Designing a nanobody against a Crp-like helix-turn-helix domain protein

The starting design was a 120-residue nanobody modelled against a Crp-like helix-turn-helix domain protein from Hyphomicrobiales.

Target sequence: MHIHERLARWLLMSHDRVDGDEIILTHDFIALMLGVRRPSITTGLHLLEGKKLVRSERGRITIRDRRGLEDFAGEAYGKPEEEYSQLFGPQN

Starting nanobody: EVQLVESGGGLVQPGGSLRLSCAASGFTSSIKLAAWFRQAPGKEREFVAESWRGGPPRYGASVVGRFTMSRDDSKNTVYLQMNSLRAEDTAVYYCAALVLRGGYAVADYWGQGTLVTVSS

Predicted structure:
Amino acid sequence: MHIHERLARWLLMSHDRVDGDEIILTHDFIALMLGVRRPSITTGLHLLEGKKLVRSERGRITIRDRRGLEDFAGEAYGKPEEEYSQLFGPQN
Amino acid sequence: EVQLVESGGGLVQPGGSLRLSCAASGFTSSIKLAAWFRQAPGKEREFVAESWRGGPPRYGASVVGRFTMSRDDSKNTVYLQMNSLRAEDTAVYYCAALVLRGGYAVADYWGQGTLVTVSS
């Protein structure tokens, strides 16, 4: 499972166990839980934000589109690097 | 205030076993997620184990098969049973928790750590 799919799935598991749509977490904590460096989480959250699935503020993540996040977790497992290059890669 | 206190660290021989405890005190709601991390000298903090309430534990690749995480929700305590210990397991072990506070999930609680030394 690729890192952005793992992030989406982890956020869904968190959402299942809390009241409401807000999760108070640092990027450092999520990075530790997923075994990656913090910039990978920041980039992943920006990707999800760009798809209007979450809103990511300092220390606060809001689930905006639960169904879309579920679909992303299933869709992204095959090609996260390619998707990143298309969305966030260098622009000439 | 929620406090997490790790205990059970110490010196142990390779191949030995040790059980760590993480006691949560101060309030109030149940722990929604408990986790263990470790930090060896000169290295970055490493994920060891997690347990969501109502779900099975998940382990880091370096400890799967040797470490077992469990919970006692009646005591608000989380355990890490470490078997077949190796020199590479030498580290300060930290627990962390996600709890509800004011209706929000907060995963900002860390213990001070307990030292595990695996040496002959």
């Amino acid at each position: 499972m690729h890192i952005h799919e793992r992030l989406a799935r982890w956020l869904l598991m968190s959402h299942d166990r809390v009241d409401g749509d807000e999760i108070i977490l640092t990027h450092d904590f999520i990075a530790l839980m997923l075994g990656v460096r913090r910039p990978s989480i920041t980039t992943g959250l920006h990707l999800l934000e760009g798809k209007k699935l979450v809103r990511s503020e300092r220390g606060r993540i809001t689930i905006r589109d639960r169904r879309g996040l579920e679909d992303f977790a299933g869709e992204a497992y095959g090609k996260p690097e390619e998707e990143y290059s298309q969305l966030f890669g260098p622009q000439n | 205030e929620v406090q997490l206190v790790e205990s059970g660290g110490g010196l142990v021989q390779p191949g030995g076993s040790l059980r760590l405890s993480c006691a949560a005190s101060g309030f109030t709601s149940s722990i929604k997620l408990a986790a263990w991390f470790r930090q060896a000298p000169g290295k970055e903090r490493e994920f060891v184990a997690e347990s969501w309430r109502g779900g099975p534990p998940r382990y880091g690749a370096s400890v799967v098969g040797r470490f077992t995480m469990s919970r006692d929700d009646s005591k608000n305590t989380v355990y890490l049973q470490m078997n077949s210990l190796r020199a590479e397991d030498t580290a300060v072990y930290y627990c962390a928790a996600l709890v509800l506070r004011g209706g929000y999930a907060v995963a900002d609680y860390w213990g001070q750590g307990t030292l595990v030394t695996v040496s002959s």

All structures and binding outcomes here came from computation, not experiment. Numbering is sequential along each chain, with no antibody scheme.

Initially, binder Trp52 in CDR2 lay against the target's helical residues Trp10, Met13, Ser14 and Arg17. Binder Leu33, Ala35, Phe37, Phe47 and Glu50 surrounded target Met33, and framework Trp110 covered target Phe29 and Leu32. CDR3 ran along a strand, pairing backbones with target Ile24. Each mutant was built on, and compared with, the best design so far, the incumbent.

Mutant 1. With the starting design as the baseline, Arg53→Ser and Ala105→Ser raised predicted affinity. In CDR2, Ser53 kept the backbone hydrogen bond to target Arg17 and added side-chain bonding to it, while CDR3's Ser105 lost alanine's packing and its backbone pairing with target Ile24. The gain may have outweighed the loss, though neither swap was tested alone. Both were kept.

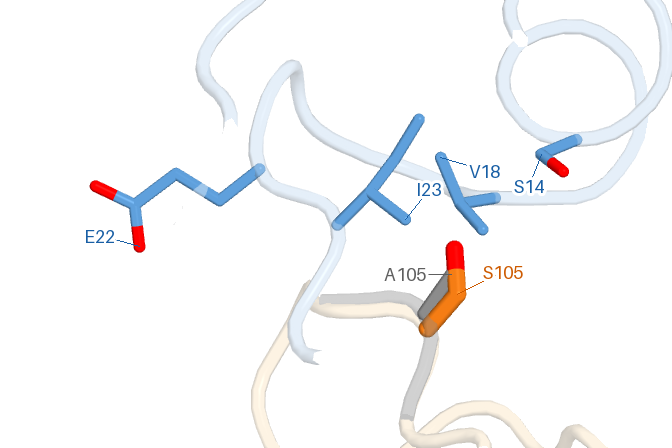
Ala105→Ser near target Val18, Glu22 and Ile23, the old binder laid onto the new pose, with the old side chain gray, the new orange and target residues blue. The close-ups each come from a single predicted structure, whose polar contacts are dashed; a bond that most other predictions lack is treated as absent in the text.

Mutant 2. With Gly54→Leu and Gly55→Tyr swapped in, the nanobody was predicted to bind much like the incumbent. Neither CDR2 glycine had a steady contact; both replacements reached target Tyr84, and Tyr55 also met target Met13. The extra packing brought no evident benefit and was not kept.

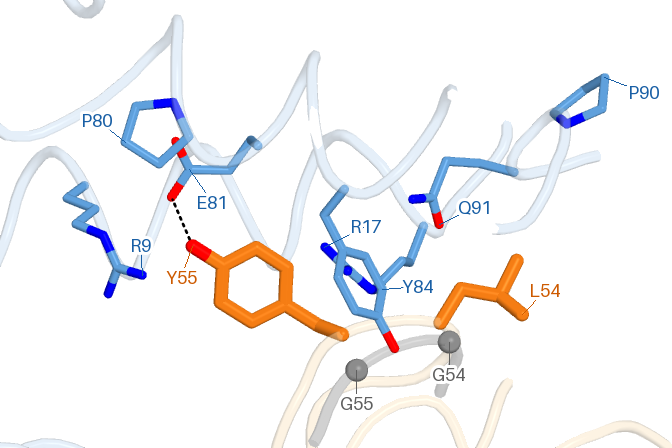
Gly54→Leu and Gly55→Tyr near target Arg17 and Tyr84.

Mutant 3. Val106→Ala left predicted binding on par with the incumbent. This CDR3 valine had only grazed target Ile24, whereas alanine paired backbones with it. That was not enough in this setting, and valine stayed.

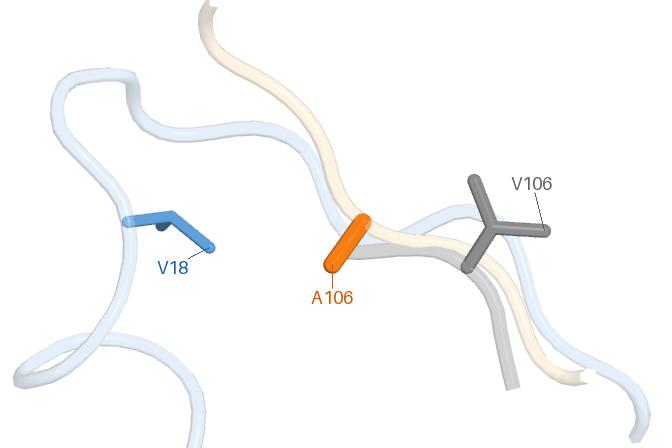
Val106→Ala near target Val18, the old binder laid onto the new pose.

Mutant 4. Relative to the incumbent, Trp52→Glu, Gly54→Met and Arg58→Val sharply lowered predicted affinity. The complex could not be modelled reliably. These CDR2 swaps removed the ring lying on the target helix and the arginine bonded to target Met33's backbone, so the blame could not be divided.

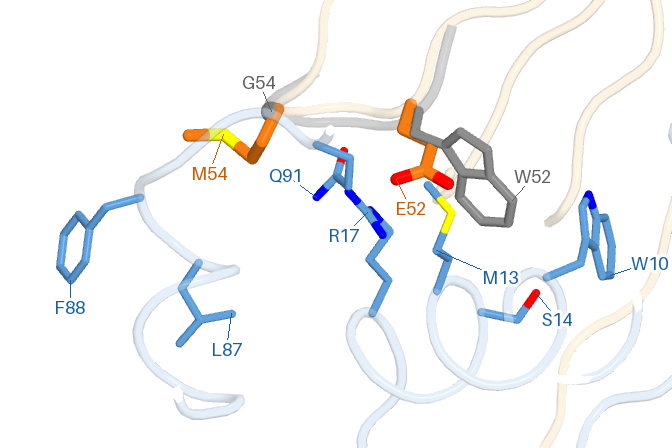
Trp52→Glu and Gly54→Met laid onto the earlier pose, near target Trp10, Met13 and Arg17.

Mutant 5. Swapping in Trp52→Arg alone gave a far weaker predicted binder, again without a trustworthy placement. Arginine is long, but its flexible, charged side chain apparently could not replace a broad aromatic face against target Trp10, Met13, Ser14 and Arg17.

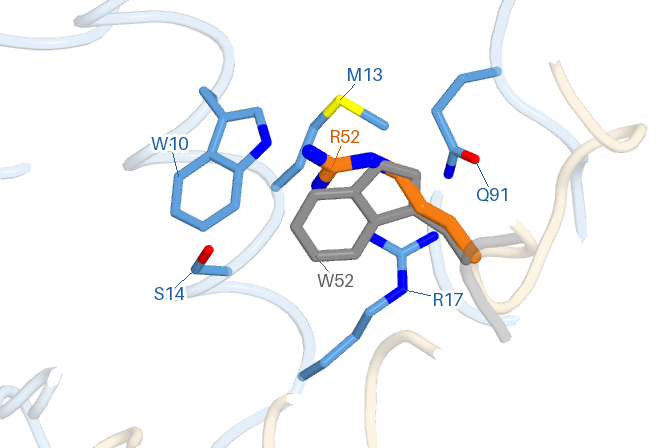
Trp52→Arg laid onto the earlier pose, near target Trp10, Met13 and Arg17.

Mutant 6. Lys32→Val, Ala107→Ile and Asp108→Leu made predicted binding tighter than the incumbent's. In CDR3, Leu108 packed against target Phe29 where aspartate had found no steady partner, plausibly a better match for an aromatic ring. CDR1's Val32 still met target Arg17, and Ile107 held no lasting contact. The pose shifted, and binder Leu33 left target Phe29. All three swaps were carried forward.

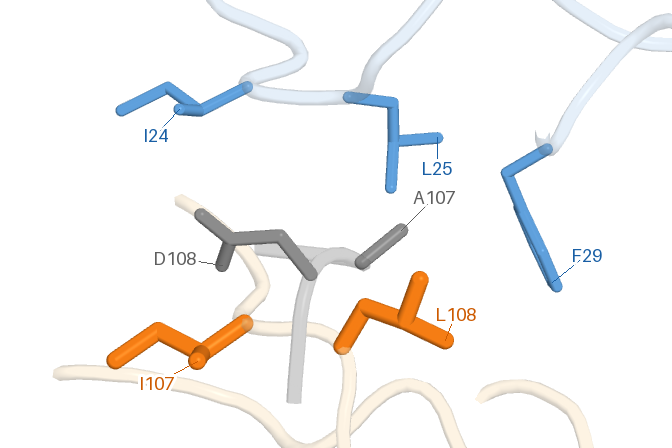
Ala107→Ile and Asp108→Leu near target Ile24, Leu25 and Phe29.

Mutant 7. Against the new incumbent, Trp52→Ala and Arg58→Trp greatly reduced predicted affinity, and no dependable binding mode emerged. Binder Arg58 had no steady contact at this stage, so stripping Trp52's ring from the target helix was the likelier cause.

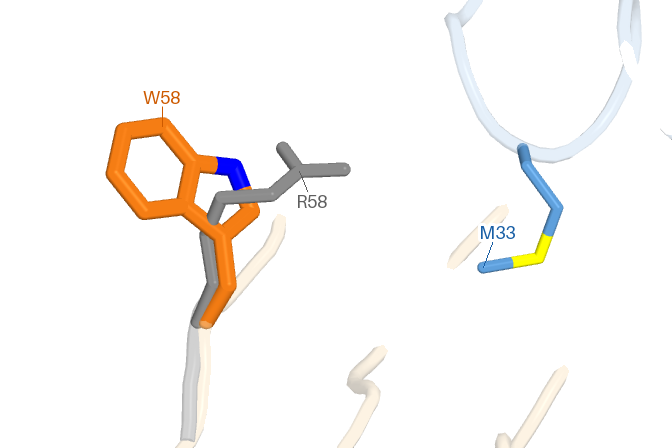
Arg58→Trp laid onto the earlier pose, near target Met33.

Mutant 8. With Val32→Lys, the nanobody ended up a weaker predicted binder. Either residue packed against target Arg17, but lysine brought a positive charge toward it, and binder Arg58 now sat near target Arg6. Repulsion may explain the loss. This reversal showed that Val32 contributed in its own right.

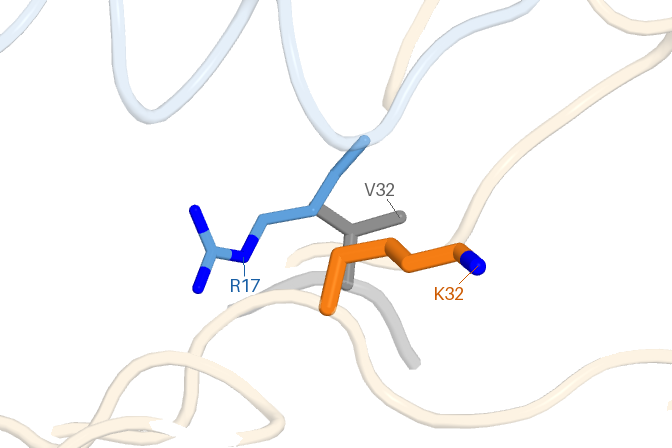
Val32→Lys beside target Arg17.

Mutant 9. Ala35→Ile and Gly54→His were predicted to loosen binding. CDR1's Ile35 reached target Phe29 as well as Met33, and His54 met target Tyr84 and Gln91 while bonding through its backbone to target Arg17. However, binder Ser53 lost its bonds to that arginine, and binder Leu33 left target Met33. The added bulk seemingly displaced more useful contacts.

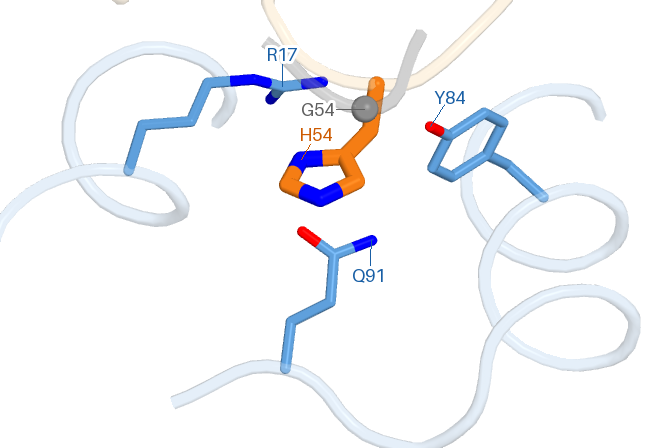
Gly54→His near target Arg17, Tyr84 and Gln91.

Mutant 10. Compared with the incumbent, Ala35→Pro, Glu50→Tyr and Ser53→Arg lowered predicted affinity steeply. Positions 35 and 50 still touched target Met33, and binder Arg58 gained a salt bridge to target Glu81, but serine's side-chain bond to target Arg17 disappeared. The contacts hardly explained so large a drop; proline may have strained the nanobody's backbone.

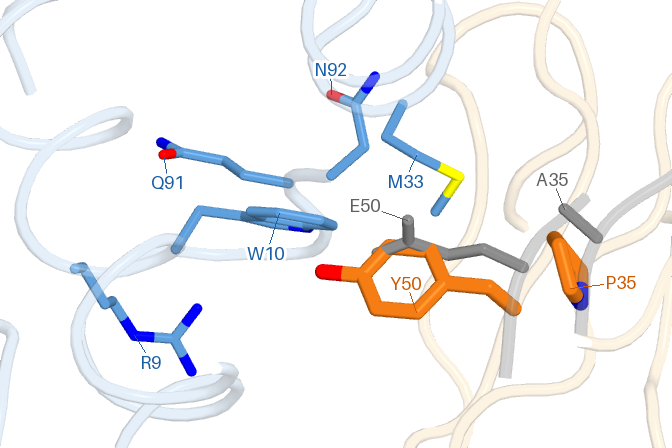
Ala35→Pro and Glu50→Tyr near target Trp10, Met33 and Asn92.

Mutant 11. Swapping in Tyr104→Val gave a nanobody expected to bind like the incumbent. Both residues rested on the target loop at Asp19 and Gly20, suggesting that this CDR3 position did not need a ring. Tyrosine stayed.

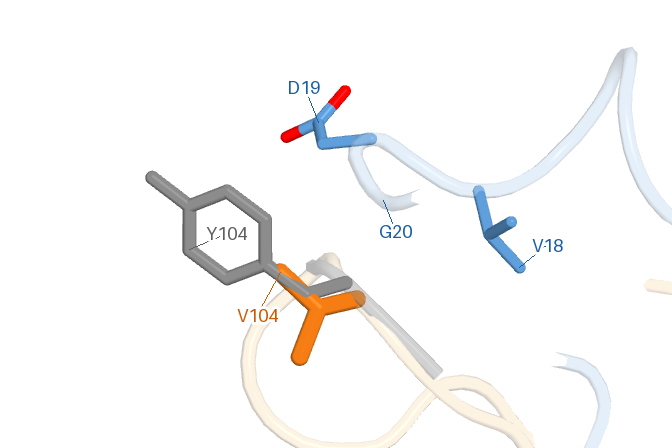
Tyr104→Val near target Val18, Asp19 and Gly20.

Mutant 12. Leu98→Val, Gly103→Ala and Leu108→Arg left modelled binding far looser. The CDR3 leucines had covered target Trp10, Leu25 and Phe29, and Gly103 had paired backbones with target Asp19. These contacts vanished in a different pose, with Val98 and Arg108 against target Met33 and Phe88. Shrinking one leucine and charging the other probably spoiled the hydrophobic fit.

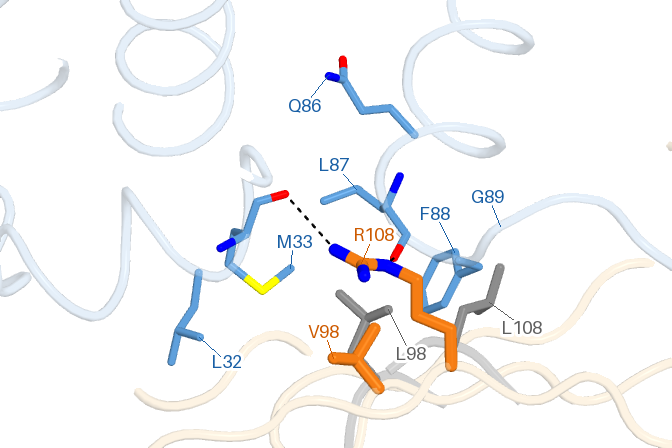
Leu98→Val and Leu108→Arg near target Met33, Leu87 and Phe88, the old binder laid onto the new pose.

Mutant 13. With the current incumbent as the baseline, Val106→Ala raised predicted affinity greatly and was kept. Valine had only brushed target Val18 and Ile24; alanine formed backbone hydrogen bonds with target Glu22 and Ile24. As the pose shifted, binder Tyr104 paired backbones with target Gly20, binder Ser105 met target Glu22, and target Phe29 traded binder Leu98 for Leu33. The smaller side chain probably let CDR3 settle along the strand. Since this swap was neutral in mutant 3, its benefit apparently depended on mutant 6's changes.

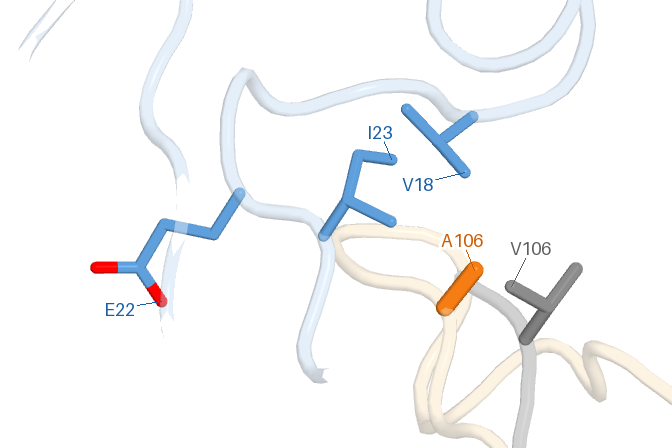
Val106→Ala near target Val18, Glu22 and Ile23.

Mutant 14. With Trp52→Val, Gly55→Thr and Ala106→Trp, the nanobody became a far weaker predicted binder and could not be placed with confidence. Losing Trp52's packing may have sufficed, although tryptophan at 106 could also have crowded the pairing with target Glu22 and Ile24.

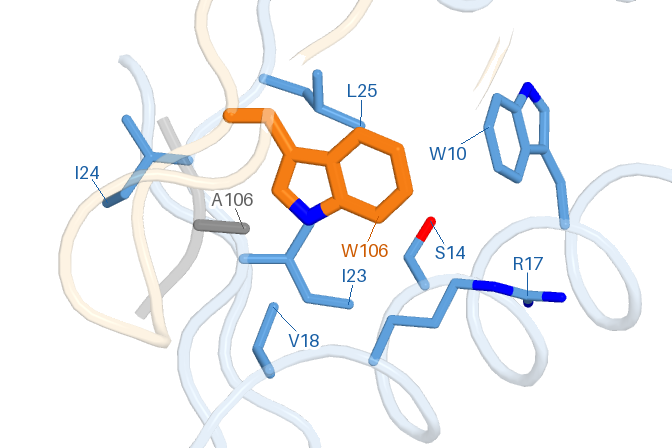
Ala106→Trp with target Trp10, Val18, Ile23 and Ile24.

Mutant 15. Leu100→Phe and Ile107→Leu made computed binding much looser. In CDR3, Phe100 reached target Arg17 as well as Val18, but Leu107 lost isoleucine's hold on target Ile24. The pose shifted, breaking backbone bonds from binder Ala106 to target Glu22 and binder Leu108 to target Ile24, and bringing binder Arg58 near target Arg6 and Arg9. Shape seemingly mattered even among hydrophobic residues.

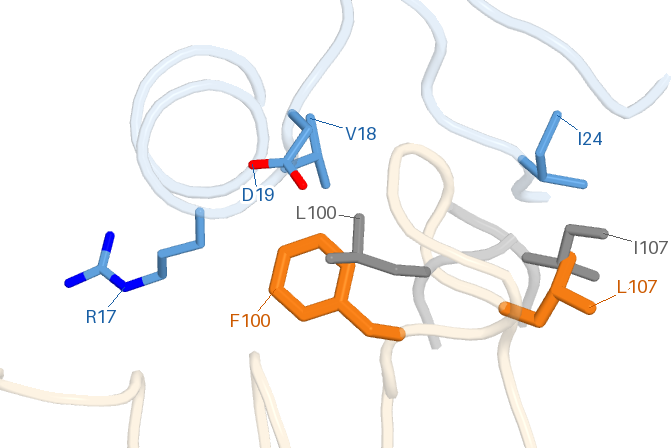
Leu100→Phe and Ile107→Leu near target Arg17, Val18 and Ile24.

Mutant 16. Relative to the incumbent, Leu33→Thr, Arg58→Leu and Gly103→Asp cut predicted affinity sharply. Binder Leu33 had bridged target Trp10, Phe29 and Met33, whereas the smaller, polar threonine scarcely reached Met33. Leu58 exchanged a hydrogen bond to target Met33's backbone for packing against target Ser85 and Pro90. Either loss could have mattered; Asp103 preserved the backbone bond to target Asp19.

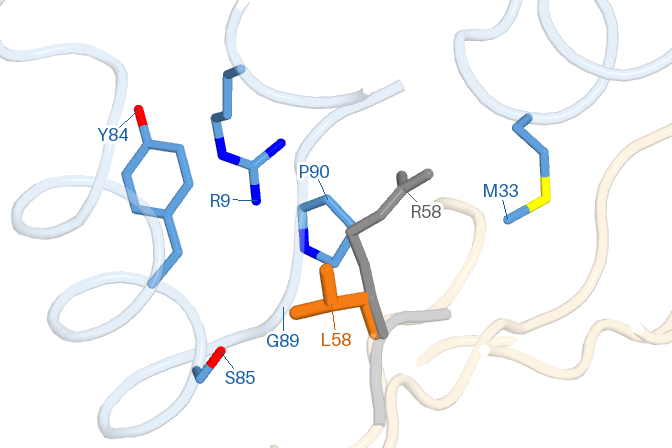
Arg58→Leu near target Met33, Ser85 and Pro90.

Mutant 17. Swapping in Leu108→Ala produced a weaker predicted binder. Alanine kept the backbone bond to target Ile24 and still touched target Leu25 and Phe29. Yet binder Leu33 and Phe37 lost target Phe29, and binder Phe47 lost target Met33, suggesting that leucine's bulk supported the surrounding cluster.

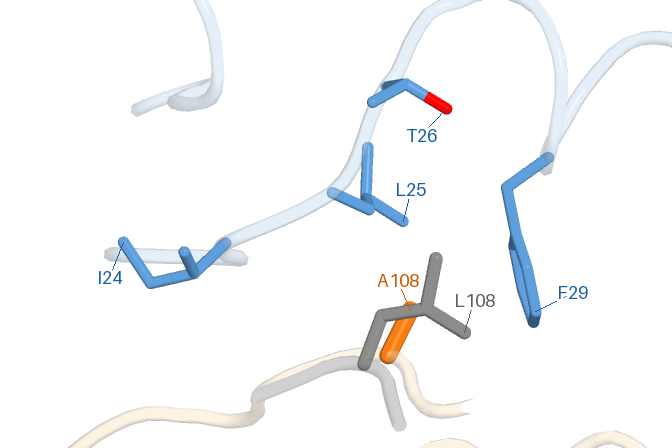
Leu108→Ala near target Ile24, Leu25 and Phe29.

Mutant 18. Trp52→Asp left predicted binding far looser than the incumbent's. Aspartate only skimmed target Met13 and Arg17, binder Leu33 lost target Trp10 and Phe29, and binder Ser53 lost its backbone bond to target Arg17. A charge complementary to that arginine was apparently no substitute for the ring.

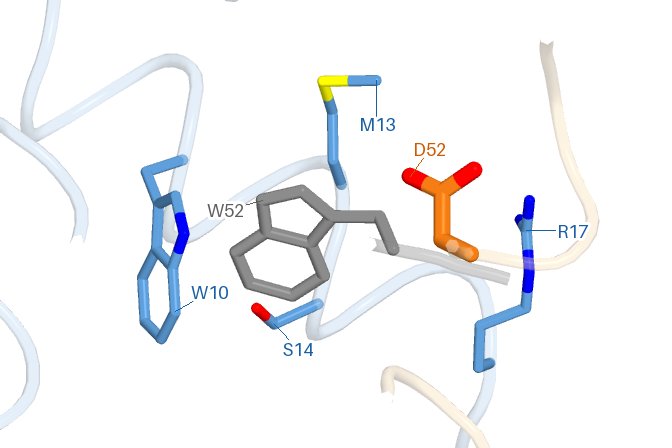
Trp52→Asp near target Trp10, Met13, Ser14 and Arg17.

The best design was mutant 13, carrying Lys32→Val, Arg53→Ser, Ala105→Ser, Val106→Ala, Ala107→Ile and Asp108→Leu. Its interface was confidently modelled, and its predicted binding was far better than the start's.

Final sequence: EVQLVESGGGLVQPGGSLRLSCAASGFTSSIVLAAWFRQAPGKEREFVAESWSGGPPRYGASVVGRFTMSRDDSKNTVYLQMNSLRAEDTAVYYCAALVLRGGYSAILYWGQGTLVTVSS

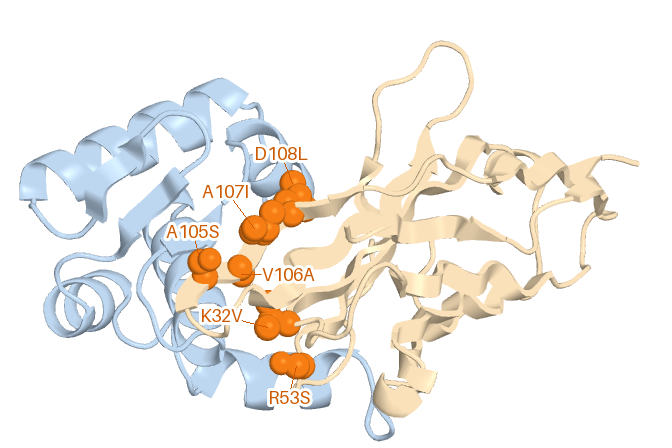
The final complex, target pale blue and binder pale orange, with side chains that differ from the start as orange spheres.

Against this target, the predictions favored tryptophan at binder position 52, lying across target Trp10, Met13, Ser14 and Arg17; every mutant lacking it fared far worse. Beside target Arg17, they favored uncharged Val32 and, less certainly, a small hydrogen-bonding Ser53. They also favored hydrophobic cover for target Trp10, Leu25, Phe29, Leu32 and Met33, supplied by binder leucines 33, 98 and 108 and the framework aromatics. Along the target's loop and strand from Asp19 to Ile24, they favored backbone pairing through binder positions 103, 104, 106 and 108, with a small alanine at 106 once Val32, Ile107 and Leu108 were present. They disfavored positive charge near the target's arginines, trimming the interface leucines, and added bulk that won new contacts at the cost of existing hydrogen bonds.